# Editing a minibinder against an ArsR family regulator

Our target is an ArsR family transcriptional regulator from Thermodesulfobacteriota.

Target sequence: MRAFIRVMKALSDPGRVKILKMLEHKSMCVCEIQSALKLAQPTVSKHLKTLEDAGLVTCRKQGLWVNYHLNETRENPYAAALLENLGDWLGDDPEVRGLLERLPHIRREDICRKS

Starting minibinder: MSEEELTPEQREERREIRRVIKKILRQFKRRIKRARREGKSPEEIAQLKRHAKEFVDMAKLLLKKAGISFEEFKEIIEELQ

Folding the sequences together gives this model.
Amino acid sequence: MRAFIRVMKALSDPGRVKILKMLEHKSMCVCEIQSALKLAQPTVSKHLKTLEDAGLVTCRKQGLWVNYHLNETRENPYAAALLENLGDWLGDDPEVRGLLERLPHIRREDICRKS
Amino acid sequence: MSEEELTPEQREERREIRRVIKKILRQFKRRIKRARREGKSPEEIAQLKRHAKEFVDMAKLLLKKAGISFEEFKEIIEELQ
């Protein structure tokens, strides 16, 4: 049952729910998530750690980037059940819809490029 | 599942689940109350209520997956409304 509690705690923060909704549509690195939510890197990293510990997200290195995506394993059955139903949640929420409309315009080359 | 079939560990887990859900729901209630006090728009308050409702729907789905009756938490969830 610790797995149940981890999922519930992960969902208590609107920012973490928004991360899940974005990852339904594309994999993202930390700086893309920072740009989308206008959050500091330590905050995003902590959110991702909480989501990962709950079994909701995982990451994979692809080239130079660590990309986060929804966890496709079913090791945590409560996380799996949530992810199967995630598409039905907040689909009509204007804030979430606005966020998802911005996703195609968030490019790591534009955000993570340093002079 | 009836409570007679629960182990001591399962009973303690149900108590902790109840505490965690109640704590989160009270946090939503406080956020909505603060938003009203601060003069937030009706739309901003509706967004907070939608998030709280979605949390309740998520909790209900996961309680069913865990074999825990929603009836155990009905009073706690109604405090939100």

Every structure and binding outcome here comes from prediction, not from measurement.

## Helix 1 and the middle of helix 2

We begin with I21A, at a helix 1 isoleucine with no steady hold on the target. Benchmarked against the parent sequence, here the starting design, this mutant ranks about equally for predicted binding, so Ile21 stays. The alanine only grazes target Met8, and there was apparently little to lose.

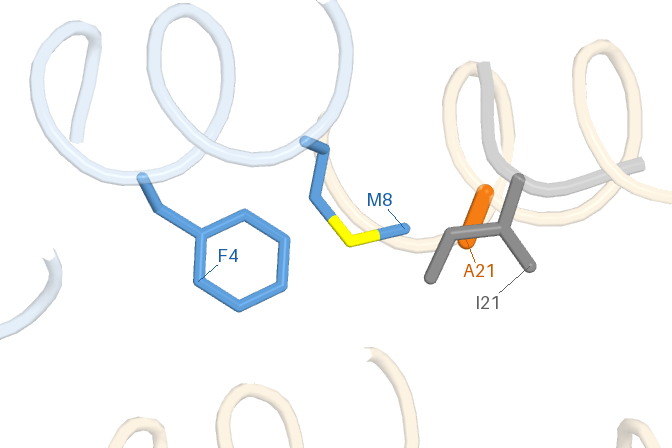
I21A near target Phe4 and Met8, with the old side chain gray, the new one orange and target residues blue. Only one of the repeated predictions is pictured each time, with dashes for its possible hydrogen bonds; some don't hold up in repeat predictions, and the text doesn't count them.

Next, D57K reverses the charge of a helix 2 aspartate that brushes target Trp89. The predicted verdict is stabilizing for binding, and this mutant becomes the parent sequence. Lys57 makes no steady contact, but binder Ile21 now meets target Phe4, and binder His51 hydrogen-bonds to the backbone of target Leu11. Perhaps a positive charge better suits the target's acidic Asp88 to Glu95 stretch.

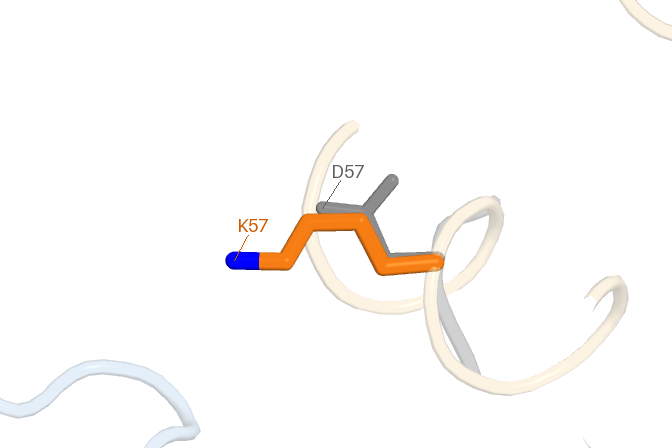
D57K, with no target residue close enough to draw.

M58W enlarges the neighboring methionine, which rests against target Leu11, Leu82 and Trp89. Carrying it, the binder is expected to bind much like the parent sequence, and we keep methionine. Tryptophan reaches the same nonpolar partners, so extra bulk seems tolerated but unrewarded.

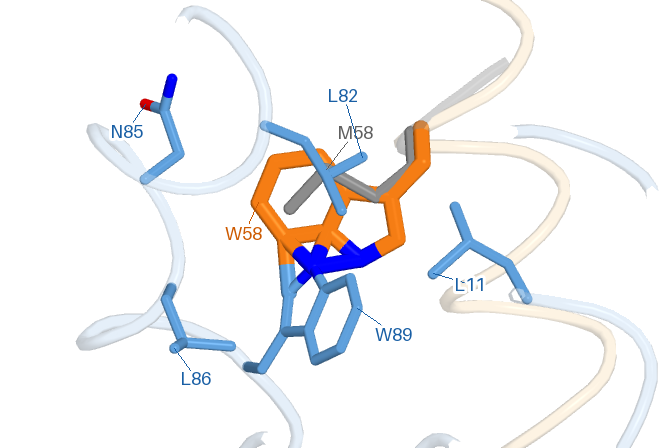
M58W among target Leu11, Leu82 and Trp89.

## Helix 1 beside the target's N-terminus

E13V replaces a glutamate lying against target Met1. Compared with the parent sequence, the mutant ranks lower for predicted binding and is dropped. Valine still touches Met1, but the distant binder His51 loses its contacts with target Leu11, Ser12 and Asp13. Valine branches close to the backbone and fits helices poorly, which may shift how the binder sits.

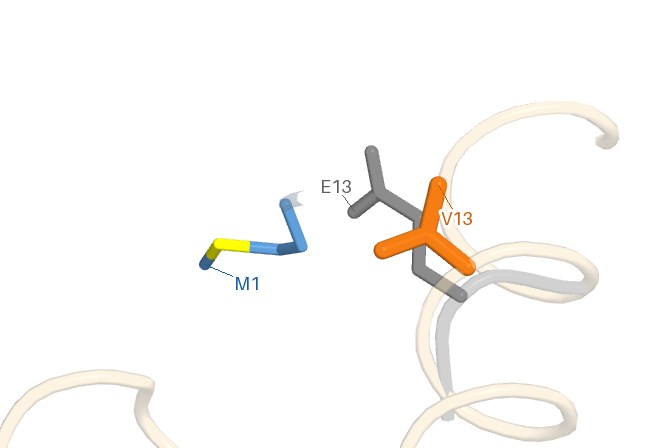
E13V beside target Met1.

One turn along, E16P changes a glutamate that leans on target Ile5. The computed verdict is strongly destabilizing for binding, so Glu16 remains. Proline hardly reaches Ile5, and binder His51 loses target Ser12. Lacking a backbone amide hydrogen, proline probably distorts this helix.

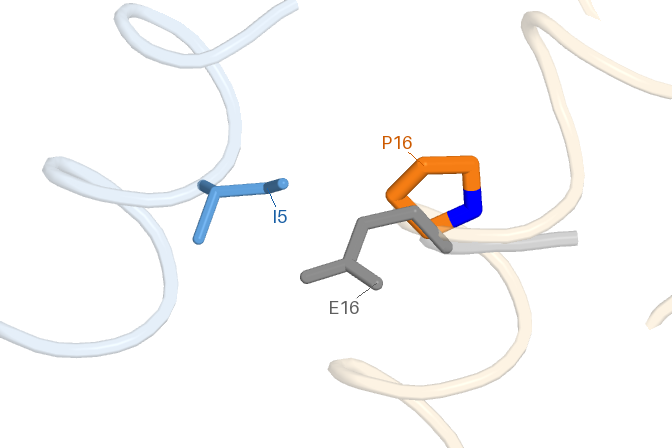
E16P beside target Ile5.

E13H returns us to the glutamate against target Met1. With this edit, the binder is probably no different from the parent sequence in predicted strength, and we leave it behind. Histidine preserves the Met1 contact, while binder Glu54 gains a hydrogen bond to the backbone of target Leu90. So valine's cost was probably not a matter of losing the negative charge.

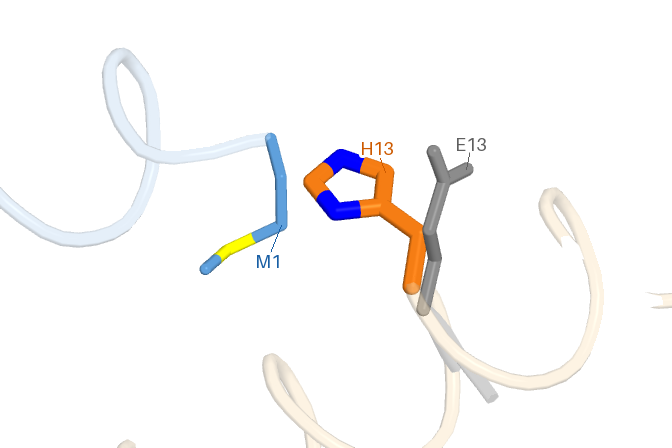
E13H beside target Met1.

## The target-facing side of helix 2

F55M removes an aromatic ring set against target Met8 and Leu11. Benchmarked against the parent sequence, the mutant ranks far lower for predicted binding, and we discard it. Methionine touches Leu11 and Ser12 but loses Met8, and binder Val20 and Ile24 let go of target Lys9 and Ser12, respectively. A flexible chain seemingly cannot replace the broad, rigid ring that helps seat both helices.

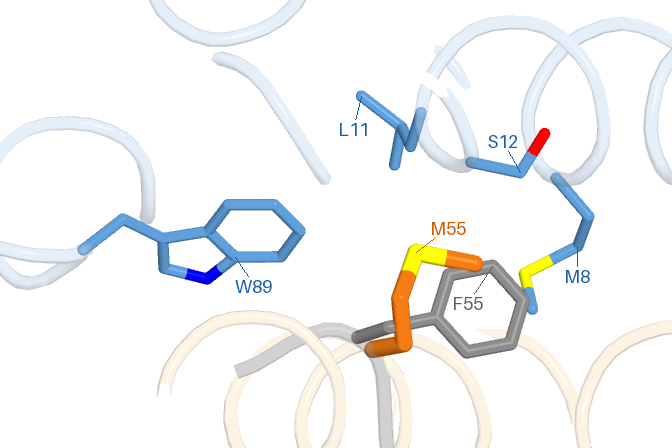
F55M with target Met8, Leu11, Ser12 and Trp89.

L62A shortens a leucine nestled among target Phe4, Val7, Met8 and Tyr78. The predicted effect on binding is strongly destabilizing, and Leu62 stays. Alanine retains Phe4 and Met8 but cannot reach Val7 or Tyr78, probably leaving a hydrophobic hollow unfilled.

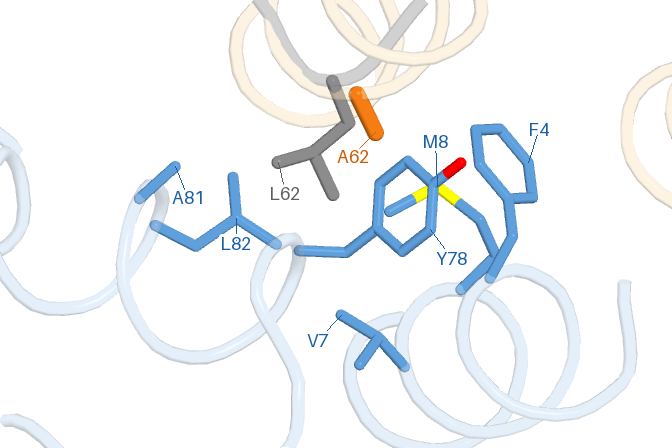
L62A among target Phe4, Val7, Met8 and Tyr78.

Now we combine E13A, Q47R, E54D and K65R. In the parent sequence, Glu13 touches target Met1; on helix 2, Gln47 meets target Glu95, Glu54 meets Trp89 and Leu90, and Lys65 lies along Pro77, Tyr78 and Ala81. Carrying these edits, the binder is predicted to be weaker, so none is kept. Ala13 holds its contact, Arg47 forms a salt bridge with Glu95, and Asp54 hydrogen-bonds to the Leu90 backbone. However, Arg65 loses Pro77, and binder Arg31 loses its hydrogen bond to the backbone of target Ser12. We cannot single out a cause, but added polar contacts do not guarantee a gain.

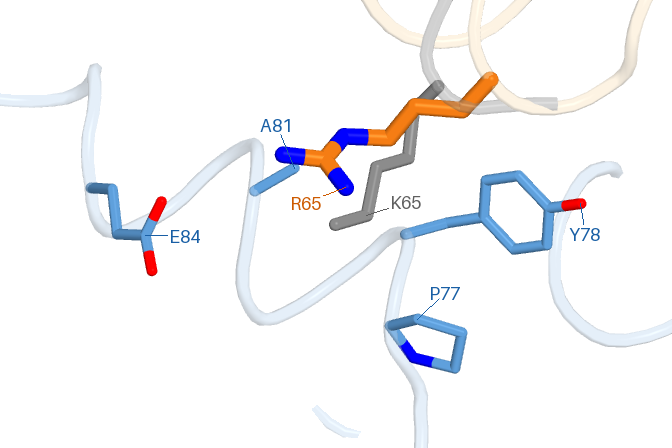
K65R near target Pro77, Tyr78, Ala81 and Glu84.

M58A trims the methionine touching target Leu11, Leu82 and Trp89. Against the parent sequence, this mutant ranks higher for predicted binding and takes its place. Alanine touches only Trp89. Binder Glu54 gains the hydrogen bond to target Leu90's backbone, while binder His51 loses target Leu11, Ser12 and Asp13. The contacts do not explain the gain well. Alanine's liking for helices may contribute; simple crowding is less convincing, since tryptophan was tolerated.

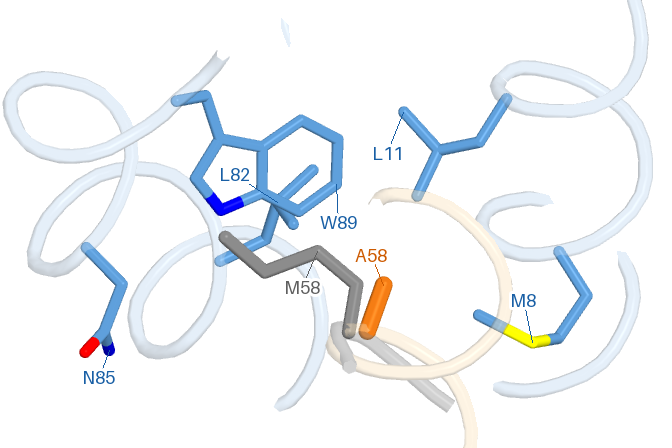
M58A with target Leu11, Leu82 and Trp89.

## The flanks of the interface and the outer surface

Consider F28K, R31F, A59G and L61K together. On helix 1, Phe28 touches target Ser12, and Arg31 hydrogen-bonds to that serine's backbone. On helix 2, Ala59 skims target Met8, and Leu61 rests on Asn85. The computed verdict is strongly destabilizing for binding, and the set is dropped. Lys28 hydrogen-bonds to the Ser12 backbone and Lys61 to Asn85, but Phe31 finds no steady partner and Gly59 still only skims Met8. Binder Ile24 and Ala66 lose target Met8 and Phe4, respectively. Lost nonpolar contact or a helix loosened by glycine could contribute, though no edit is isolated.

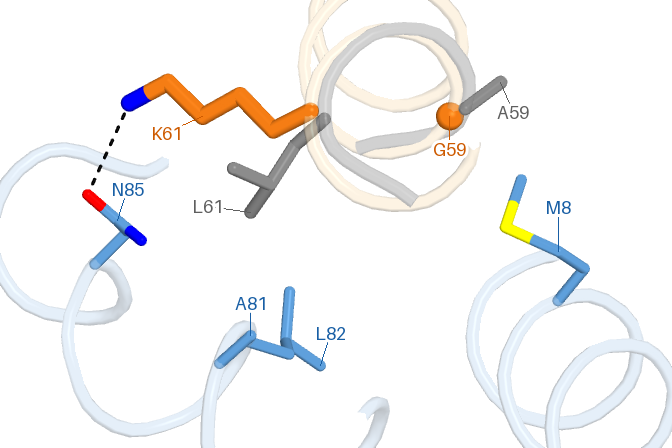
L61K and A59G near target Met8, Ala81, Leu82 and Asn85.

R14H changes a helix 1 arginine with no lasting target contact. Carrying it, the binder is expected to be about as strong as the parent sequence, which we retain. Histidine finds no partner either, which likely explains the indifference.

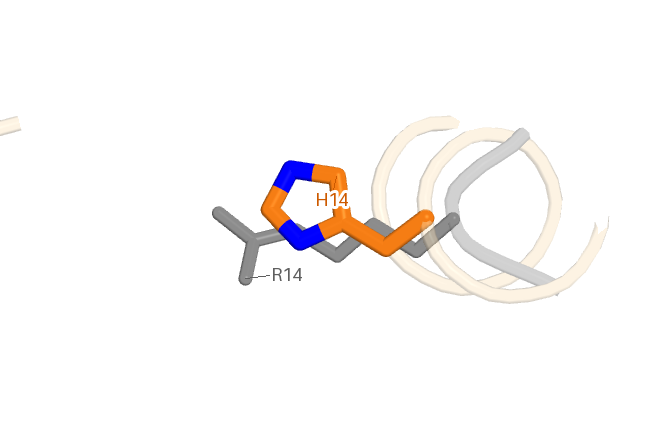
R14H, with no target residue within drawing range.

The next mutant combines P8E, R31T, R50D and A58Y. Binder Pro8, in helix 1, has no steady partner; Arg31 bonds to target Ser12's backbone, Arg50 in helix 2 forms a salt bridge with target Asp93, and Ala58 touches target Trp89. Benchmarked against the parent sequence, it ranks far lower for predicted binding and is set aside. Glu8, Thr31 and Asp50 make no steady contacts, while Tyr58 reaches target Leu11, Leu82 and Trp89. Replacing a salt bridge with a like charge is a plausible cause, but the other edits may share the cost.

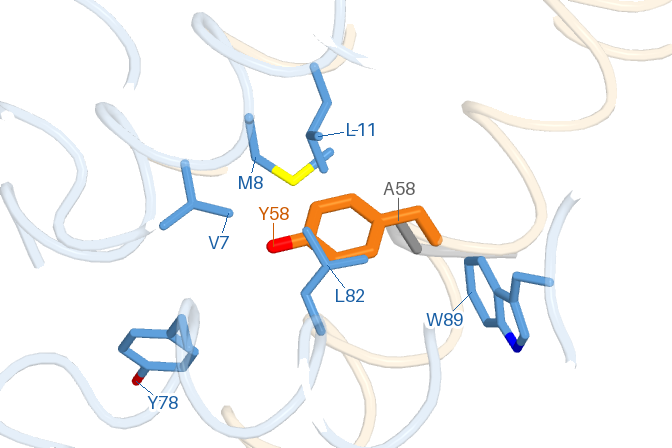
A58Y among target Leu11, Tyr78, Leu82 and Trp89.

Now take F28Y, Q47S, E54A and K65M. Binder Phe28 touches target Ser12, Gln47 touches Glu95, Glu54 meets Trp89 and hydrogen-bonds to Leu90's backbone, and Lys65 lies along Pro77, Tyr78 and Ala81. The predicted verdict is stabilizing for binding, giving us a new parent sequence. Tyr28 keeps Ser12, adds target Pro14 and hydrogen-bonds to target Leu11's backbone, while Ser47 hydrogen-bonds to target Asp93. Ala54 gives up the hydrogen bond but still touches Trp89 and Leu90, and Met65 keeps the lysine's partners. Shedding charges against nonpolar surfaces may help, as may the new hydrogen bonds, but the credit belongs to the group.

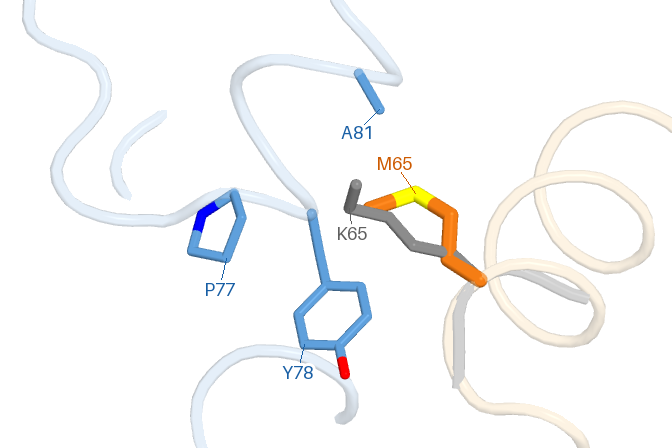
K65M against target Pro77, Tyr78 and Ala81.

E5N alters a glutamate in the binder's N-terminal loop that has no steady target contact. With it, predicted binding is essentially that of the parent sequence, so Glu5 stays. Asparagine also remains clear of the target, presumably too remote to matter.

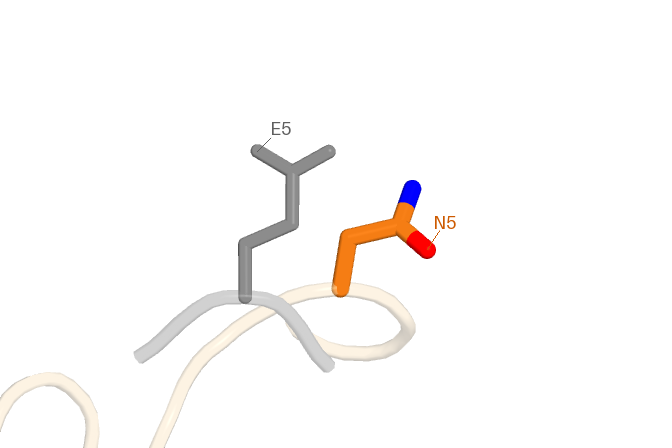
E5N, with no target residue near enough to show.

I45V shortens a helix 2 isoleucine that likewise lacks a steady partner. Against the parent sequence, the mutant ranks about equally for predicted binding and is not adopted. Valine makes no lasting contact either, and binder His51's loss of target Val17 seems to cost little.

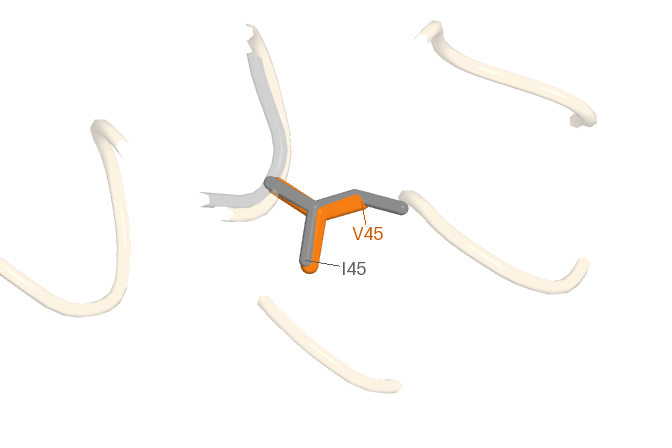
I45V, with no target residue close enough to appear.

## What this target wants

The best design carries F28Y, Q47S, E54A, D57K, M58A and K65M. It is predicted to bind far better than the starting design, with a confidently modelled interface.

Final sequence: MSEEELTPEQREERREIRRVIKKILRQYKRRIKRARREGKSPEEIASLKRHAKAFVKAAKLLLKMAGISFEEFKEIIEELQ

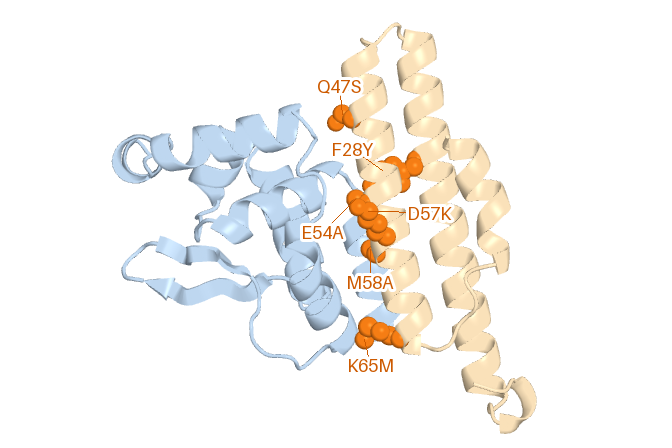
The final complex, with the target pale blue, the binder pale orange and side chains that differ from the start as orange spheres.

The predictions favor a hydrophobic center: phenylalanine at binder position 55 against target Met8 and Leu11, and leucine at 62 among target Phe4, Val7, Met8 and Tyr78. Binder Ile17, Val20, Ile21 and Ile24 extend that contact along the target's first helix. Position 58 does best with alanine, and 57 prefers lysine to aspartate.

Around this center, the favored design offers hydrogen bonds from Tyr28 and Arg31 to the target backbone at Leu11 and Ser12, pairs Ser47 and Arg50 with target Asp93, and puts nonpolar residues at 54 and 65. These choices were tested only in groups, so each is less certain.

The predictions argue against shrinking binder Leu62, trading Phe55 for methionine, and placing proline at 16 or valine at 13. More tentatively, they discourage an acid at 50, beside the target's acidic loop.